Interviewer: An arginine on one of the target's loops lies among several side chains of the starting binder. What are the two proteins?

Designer: The target is an antifreeze protein from Xylariomycetidae, possibly a single domain of it, and the binder is an 87-residue minibinder. All structures and binding effects here are computed, so however believable, they remain unmeasured.

Interviewer: The target's sequence is: MKTTIIITSLATIAQLVAANGSLRTCTGNDCSTNCAISTVTPPANGSGGCVAIPNTKSVQSVARDSGFIFTVYTDSNCNSGATAVRSGCVRGNWAAYSYDRGS

The starting binder's is: QNDGFKLSPKEEKLVLLVAKSDFIEISAAERFKKEALRLGLTLQELEDVIIESIVAMKEKYKGNMKAFREANENLLKAKDEIKREIQ

Modelled complex:
Amino acid sequence: MKTTIIITSLATIAQLVAANGSLRTCTGNDCSTNCAISTVTPPANGSGGCVAIPNTKSVQSVARDSGFIFTVYTDSNCNSGATAVRSGCVRGNWAAYSYDRGS
Amino acid sequence: QNDGFKLSPKEEKLVLLVAKSDFIEISAAERFKKEALRLGLTLQELEDVIIESIVAMKEKYKGNMKAFREANENLLKAKDEIKREIQ
Repeated sequence: MKTTIIITSLATIAQLVAANGSLRTCTGNDCSTNCAISTVTPPANGSGGCVAIPNTKSVQSVARDSGFIFTVYTDSNCNSGATAVRSGCVRGNWAAYSYDRGS
Repeated sequence: QNDGFKLSPKEEKLVLLVAKSDFIEISAAERFKKEALRLGLTLQELEDVIIESIVAMKEKYKGNMKAFREANENLLKAKDEIKREIQ
């Protein structure tokens, strides 16, 4: 009688489990034209810094950490035109975003 | 979920209360809680109100991160208290 020991590698999953917030930013107003992805980690004290996104006409949240949400702004200092980014395409003349705890 | 988001008049009143109040003060959060309980919210409506309230506070405090964090702590405490009453 022989006992078979099965060893499973777990090393590669840790980075995927620690998923970050991901925001698609596009120069078209359709969330499809000339897009890039910005990623952020959950801020330690629940309030993220202001990140500039030049020449952006639409945004869409691709991924979010539980209890966090993206906000986009019409100025580059996160002072004006604040708008929550949910799962849909958010059209406007966007200049910055933040990533903030809402739960 | 919801791609096209729109507040009902009830929810909009609560978000305006946040926008016009100084949530660094605990009394503002207590007034918000009392009004939310008076109006009666589902859990989904509460979540939507809180999200839009956070957005309003981001603009109100204009990157003053200390003020925003204090206000948001009081708002989220009020959210938890309202949620317990709904449940």

How do they meet?

Designer: That arginine is the target's R86. The binder's D48 and E52 form salt bridges with it, while F5 and I51 rest against it. Helix 3 of the binder also crosses the target's strand residues I69 and D100, and helix 4 reaches the target's C-terminal tail.

Interviewer: The first design has the swaps E52K, R69K and K79R. Besides E52's bridge, R69 lies against the target's N45 and S47, and K79 grazes its G102 and S103. What happens?

Designer: It scores far below the start, which remains the running best. No reliable bound arrangement emerges. A lysine facing the target's R86 would turn attraction into repulsion, though the other swaps may contribute.

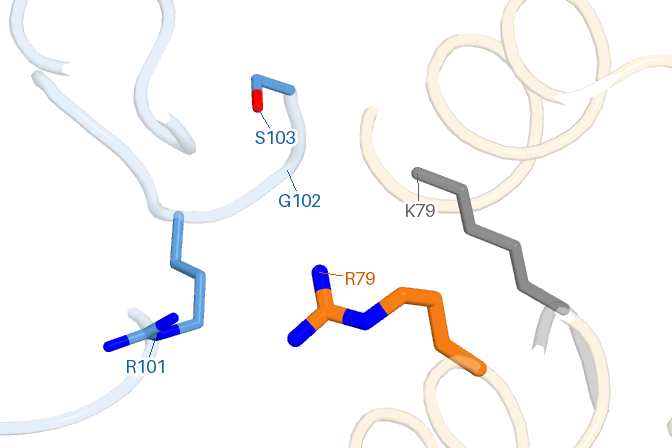
The binder's K79R near the target's R101, G102 and S103, with the old side chain gray, the new one orange and target residues blue. Throughout, dashed lines are the polar contacts of just the one model drawn; the text counts only contacts that most of the models share.

Interviewer: What about D3L, D48K and E59Y? D3 hydrogen-bonds to the target's G88 backbone, D48 pairs with its R86, and E59 lies along its S80 to A82, bonding to the G81 backbone.

Designer: Predicted binding is much weaker, and the binder's placement is uncertain. Reversing a charge beside the target's R86 is again a suspect.

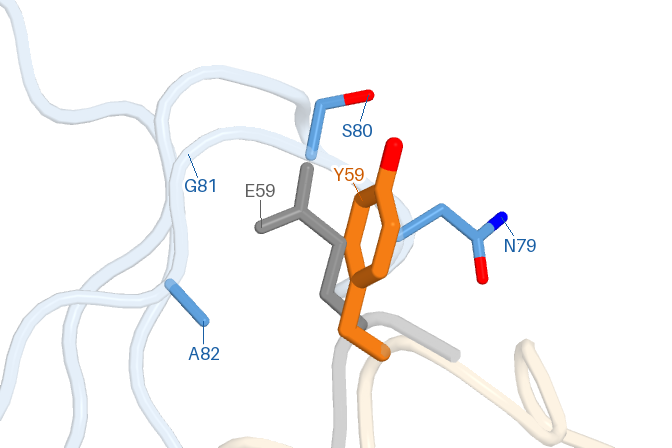
E59Y beside the target's N79 to A82.

Interviewer: Suppose E59K replaces that same glutamate, along with N2H, where the asparagine only brushes the target's R86.

Designer: That is a poorer predicted binder than the start. Without a dependable model of the complex, neither swap can be singled out.

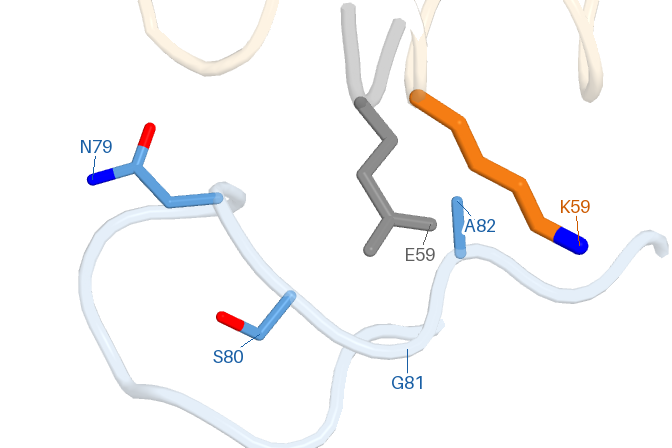
E59K with the target's N79 to A82.

Interviewer: E52D shortens a partner of the target's R86, and K79Q removes a charge near its tail. How does that fare?

Designer: It scores below the start and has no settled position on the target. Aspartate keeps the negative charge but is one carbon shorter, so reach may matter too.

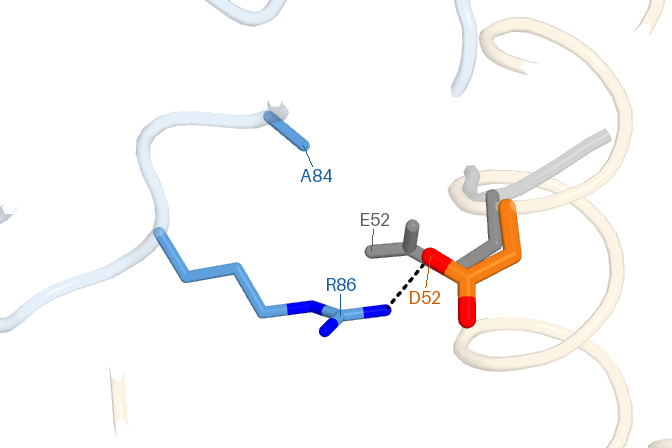
E52D near the target's A84 and R86.

Interviewer: Take E47Q, K62S and L76S. E47 has no steady partner, K62 skims the target's N79, and L76 rests on its R101, G102 and S103.

Designer: Predicted binding is far weaker, with no trustworthy fit. Small, polar serine probably cannot cover the tail as leucine does, although that swap is not isolated.

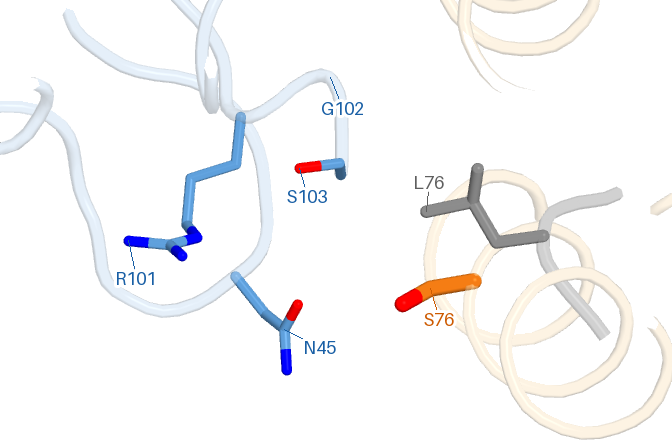
L76S with the target's N45 and R101 to S103.

Interviewer: And D3S with K79R, changing the residues at the target's G88 and at the edge of its tail?

Designer: This scores below the start. The binder's S3 holds no steady contact. Its R79 hydrogen-bonds to the target's S103 backbone but brings positive charge close to the target's R101, which may offset the gain.

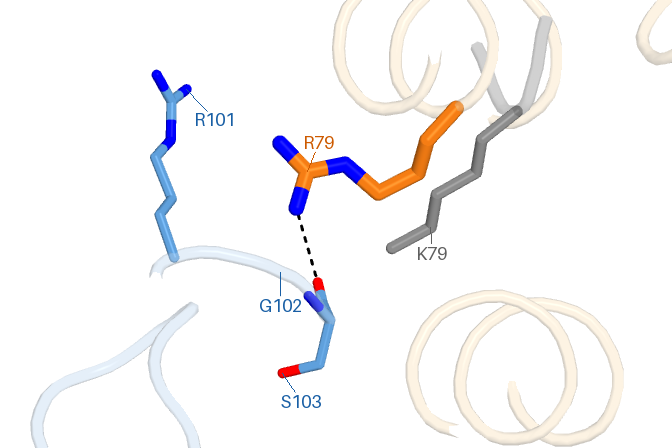
K79R beside the target's R101, G102 and S103.

Interviewer: How about S21P, at a loop serine with no lasting target contact, and K79Y, at the lysine grazing the tail?

Designer: It is a much poorer predicted binder, and no convincing complex forms. Proline restricts the backbone and could distort the binder's loop, but contacts offer no explanation.

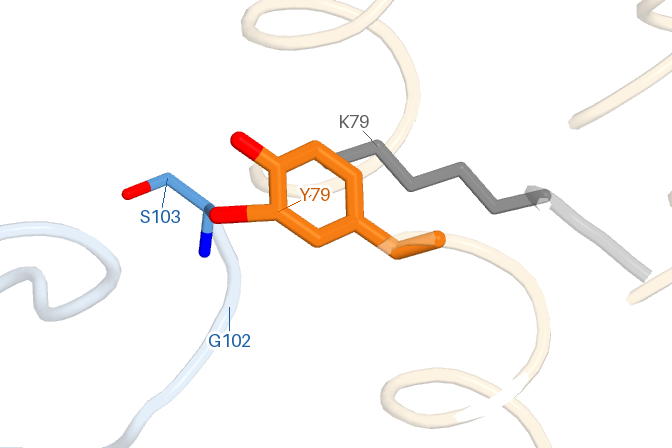
K79Y near the target's G102 and S103.

Interviewer: E59T and K62Y both alter residues facing the target's loop from N79 to A82. What comes of that?

Designer: The pair scores far below the start, still the running best. The binding arrangement is unresolved, leaving the cause open.

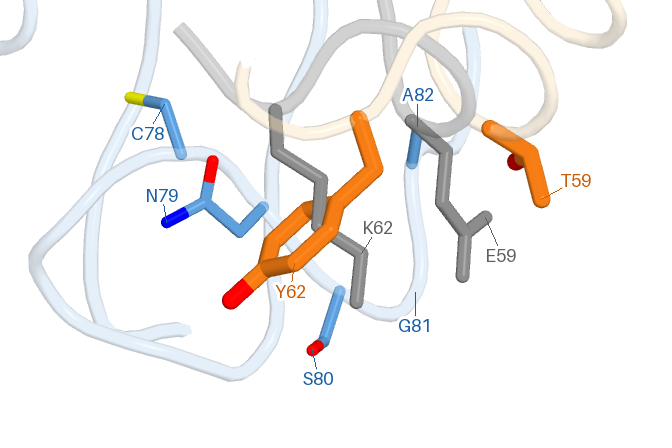
E59T and K62Y along the target's C78 to A82.

Interviewer: Consider I54T and A67E. I54 sits against the target's G102, while A67 has no regular partner.

Designer: Predicted binding is stronger, so this becomes the running best. The binder's T54 still touches G102, and E67 stays out of contact. Elsewhere its N2 meets the target's V90, and I51 reaches the target's S103. Smaller, more polar threonine may let helix 3 settle more comfortably, though the swaps share the credit.

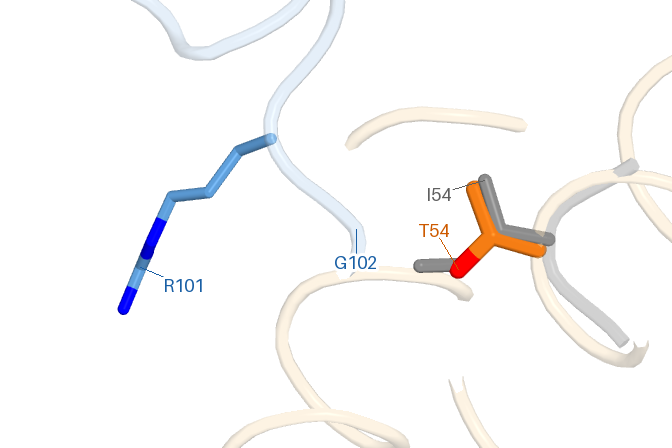
I54T next to the target's R101 and G102.

Interviewer: From there, what about I51L and T54L? I51 touches the target's I69, R86 and S103, and T54 its G102.

Designer: The design scores far below the running best and cannot be placed with confidence. Both old residues branch at the first side-chain carbon, whereas leucine branches farther out and may fit this surface poorly.

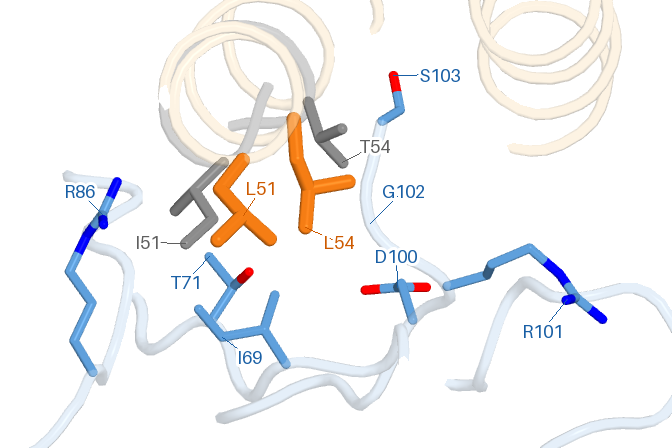
I51L and T54L among the target's I69, T71, R86 and D100 to S103.

Interviewer: I51V trims that same isoleucine. With it come F5N, where phenylalanine leans on the target's R86, and M65Y, where methionine brushes its S47 and G48.

Designer: Predicted binding is much weaker, again without a reliable complex. Both replacements of I51 appear in poorer designs, suggesting that its exact shape matters, but neither comes alone.

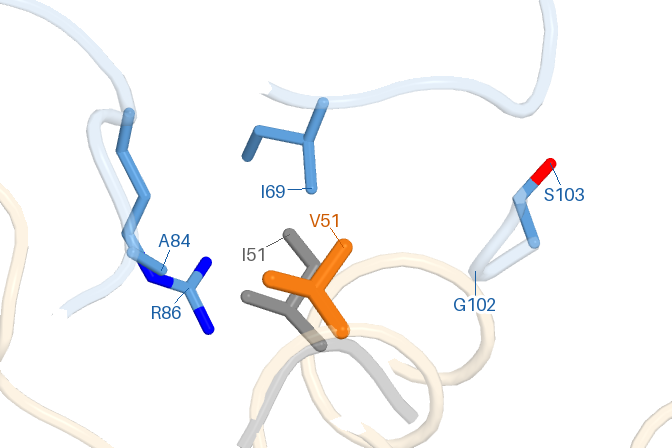
I51V with the target's I69, A84, R86, G102 and S103.

Interviewer: What do Q44E, N72H and K79Y do? Q44 has no steady contact, N72 hydrogen-bonds to the target's R101 backbone, and K79 just reaches its S103.

Designer: They score far above the running best, and all are carried forward. Their own contacts are faint: E44 with the target's R64, H72 with its D100 and R101, and Y79 with its G102. The binder's T54 moves from G102 onto the target's I69 and D100, and K62 bonds to the target's N79 backbone. An added acid near R64 and one less positive charge near R101 plausibly suit those arginines. K79Y also accompanied S21P, so that earlier drop may owe more to the proline.

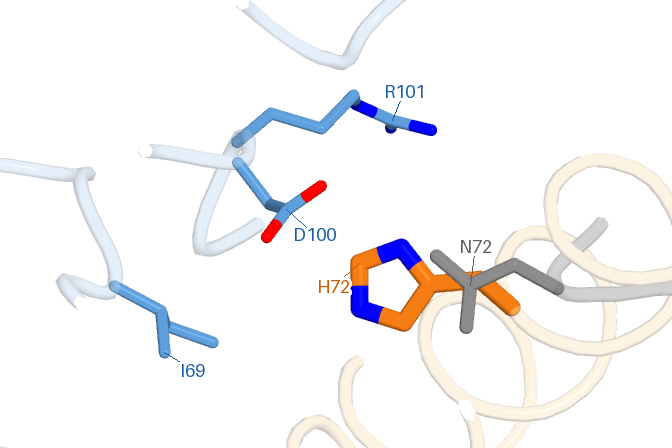
N72H near the target's I69, D100 and R101.

Interviewer: Now E52Y and F68A. E52 is bridged to the target's R86, and F68 currently rests on its D100.

Designer: This is a far poorer predicted binder. Y52 lies against the target's A84 and R86 but cannot form a salt bridge, and A68 has no steady contact. The binder's I51 and V55 also lose the target's I69 and T71, respectively. D3 picks up a bridge to R86, apparently too little to replace the lost charge pairing and packing.

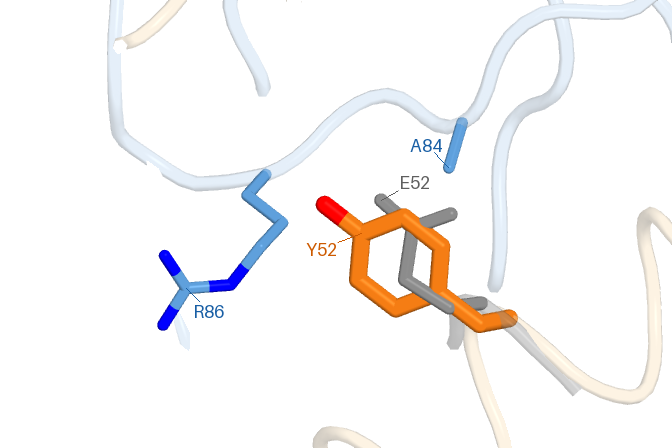
E52Y beside the target's A84 and R86.

Interviewer: And D22N with E59R? D22 makes no steady contact, and E59 now rests on the target's A82.

Designer: That scores above the running best and takes its place. N22 remains unengaged, while R59 hydrogen-bonds to the A82 backbone. That bond may help, but D22N could also act indirectly.

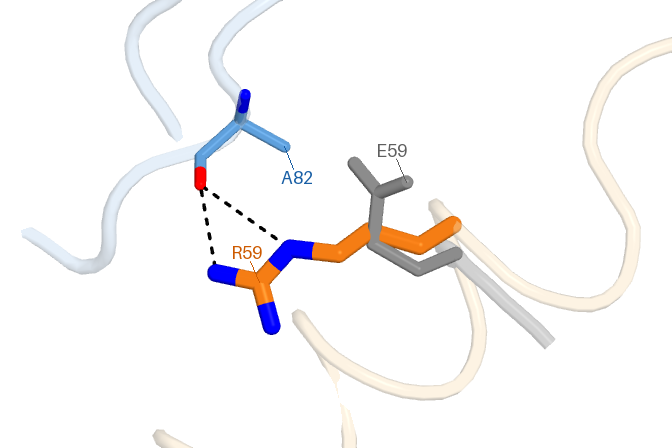
E59R with the target's A82.

Interviewer: T54I restores the original isoleucine where threonine touches the target's I69 and D100, and R59Y replaces the arginine bonded to its A82. The result?

Designer: Predicted binding is far weaker. Y59 keeps the backbone bond and lies against A82, but I54 holds D100 without I69. The binder's D48 loses its bridge to the target's R64, and D3 its backbone bond to the target's C89. The bulkier side chains may be shifting the whole binder.

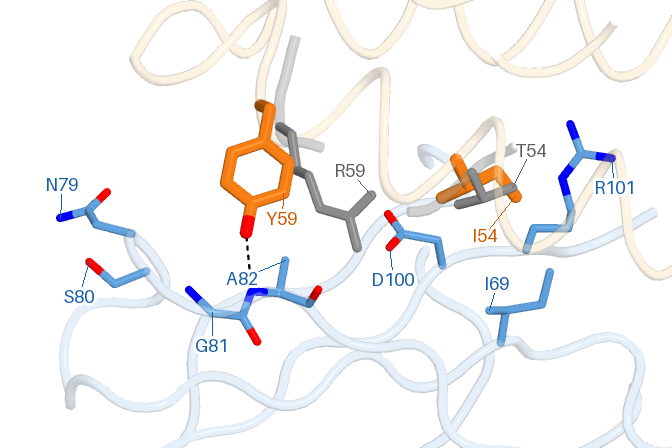
T54I and R59Y with the target's I69, N79 to A82, D100 and R101.

Interviewer: What if that T54I swap is paired with K10N, in helix 1, where the lysine has no steady target contact?

Designer: It scores below the running best. N10 is likewise unengaged, and I54 again misses the target's I69. The binder's H72 gains a bond to the target's R101 backbone, but E47 and D48 both lose their bridges to the target's R64. The recurring pattern suggests that isoleucine here tips the binder toward the tail and away from R64.

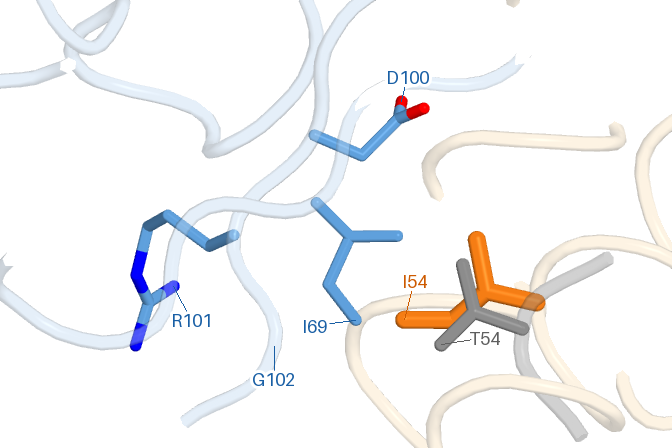
T54I among the target's I69 and D100 to G102.

Interviewer: Take D3S and L76I. D3 now has a backbone bond to the target's C89 and a bridge to its R91, and L76 covers its R101 to S103.

Designer: Predicted binding is about the same, so the running best stays. S3 lets go, and I76 keeps only G102 and S103. New contacts may compensate, including the binder's E47 bonding to the target's D65 backbone and I51 meeting the target's A84.

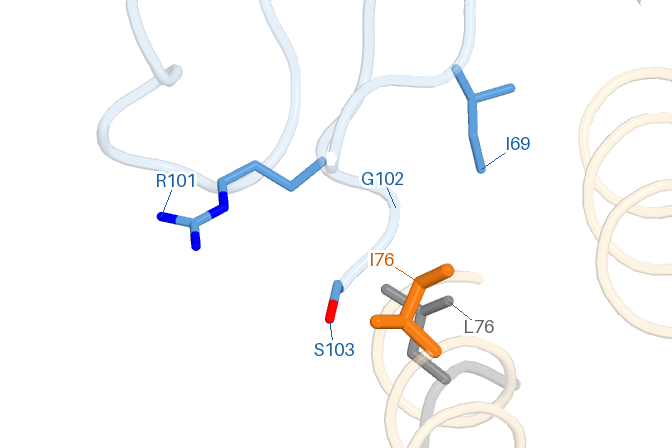
L76I with the target's I69 and R101 to S103.

Interviewer: What about F5N and R59L? F5 leans on the target's R86 and hydrogen-bonds to it through the backbone, while R59 bonds to the target's A82.

Designer: This is a better predicted binder and the new running best. N5 keeps both interactions with R86, so the aromatic ring seems dispensable. L59 only skims A82, so a bond there looks optional too. The binder's E47 gains a bond to the target's D65 backbone, while D3 releases the target's C89 and R91. These contacts do not clearly explain the gain.

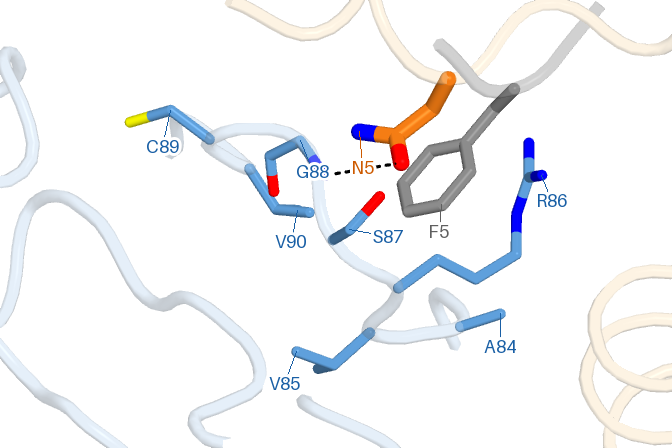
F5N along the target's A84 to V90.

Interviewer: Which design is best overall?

Designer: That one. It scores far above the start, has a confidently predicted interface, and carries F5N, D22N, Q44E, I54T, E59L, A67E, N72H and K79Y.

Its sequence is: QNDGNKLSPKEEKLVLLVAKSNFIEISAAERFKKEALRLGLTLEELEDVIIESTVAMKLKYKGNMKEFREAHENLLKAYDEIKREIQ

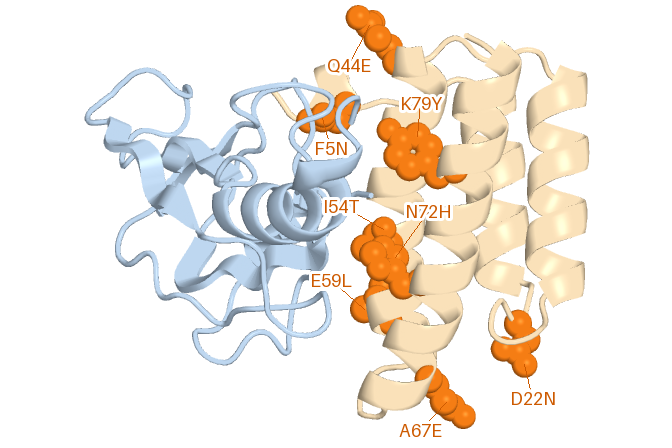
The whole final complex, with the target pale blue, the binder pale orange and side chains that differ from the start as orange spheres.

Interviewer: So what does this target want from a binder?

Designer: The predictions favor acids along helix 3 facing the target's arginines. The binder's D48 and E52 pair with R86, E47 and D48 pair with R64, and E44 lies against R64 as well. The binder's K58 supplies the opposite charge for the target's D100.

Around those pairs, they favor compact, branched side chains: the binder's I51 on the target's I69 and R86, T54 on its I69 and D100, and V55 on its T71, A82 and A84. Helix 4 adds larger nonpolar residues, with F68 on the target's D100 and L76 on its tail. Binder positions 5 and 59 allow more varied chemistry.

Since the swaps come in groups, the cautions are inferences. The predictions argue against positive charge at binder positions 48 and 52, shortening or neutralizing E52, reshaping I51, enlarging T54, and shrinking F68 or L76.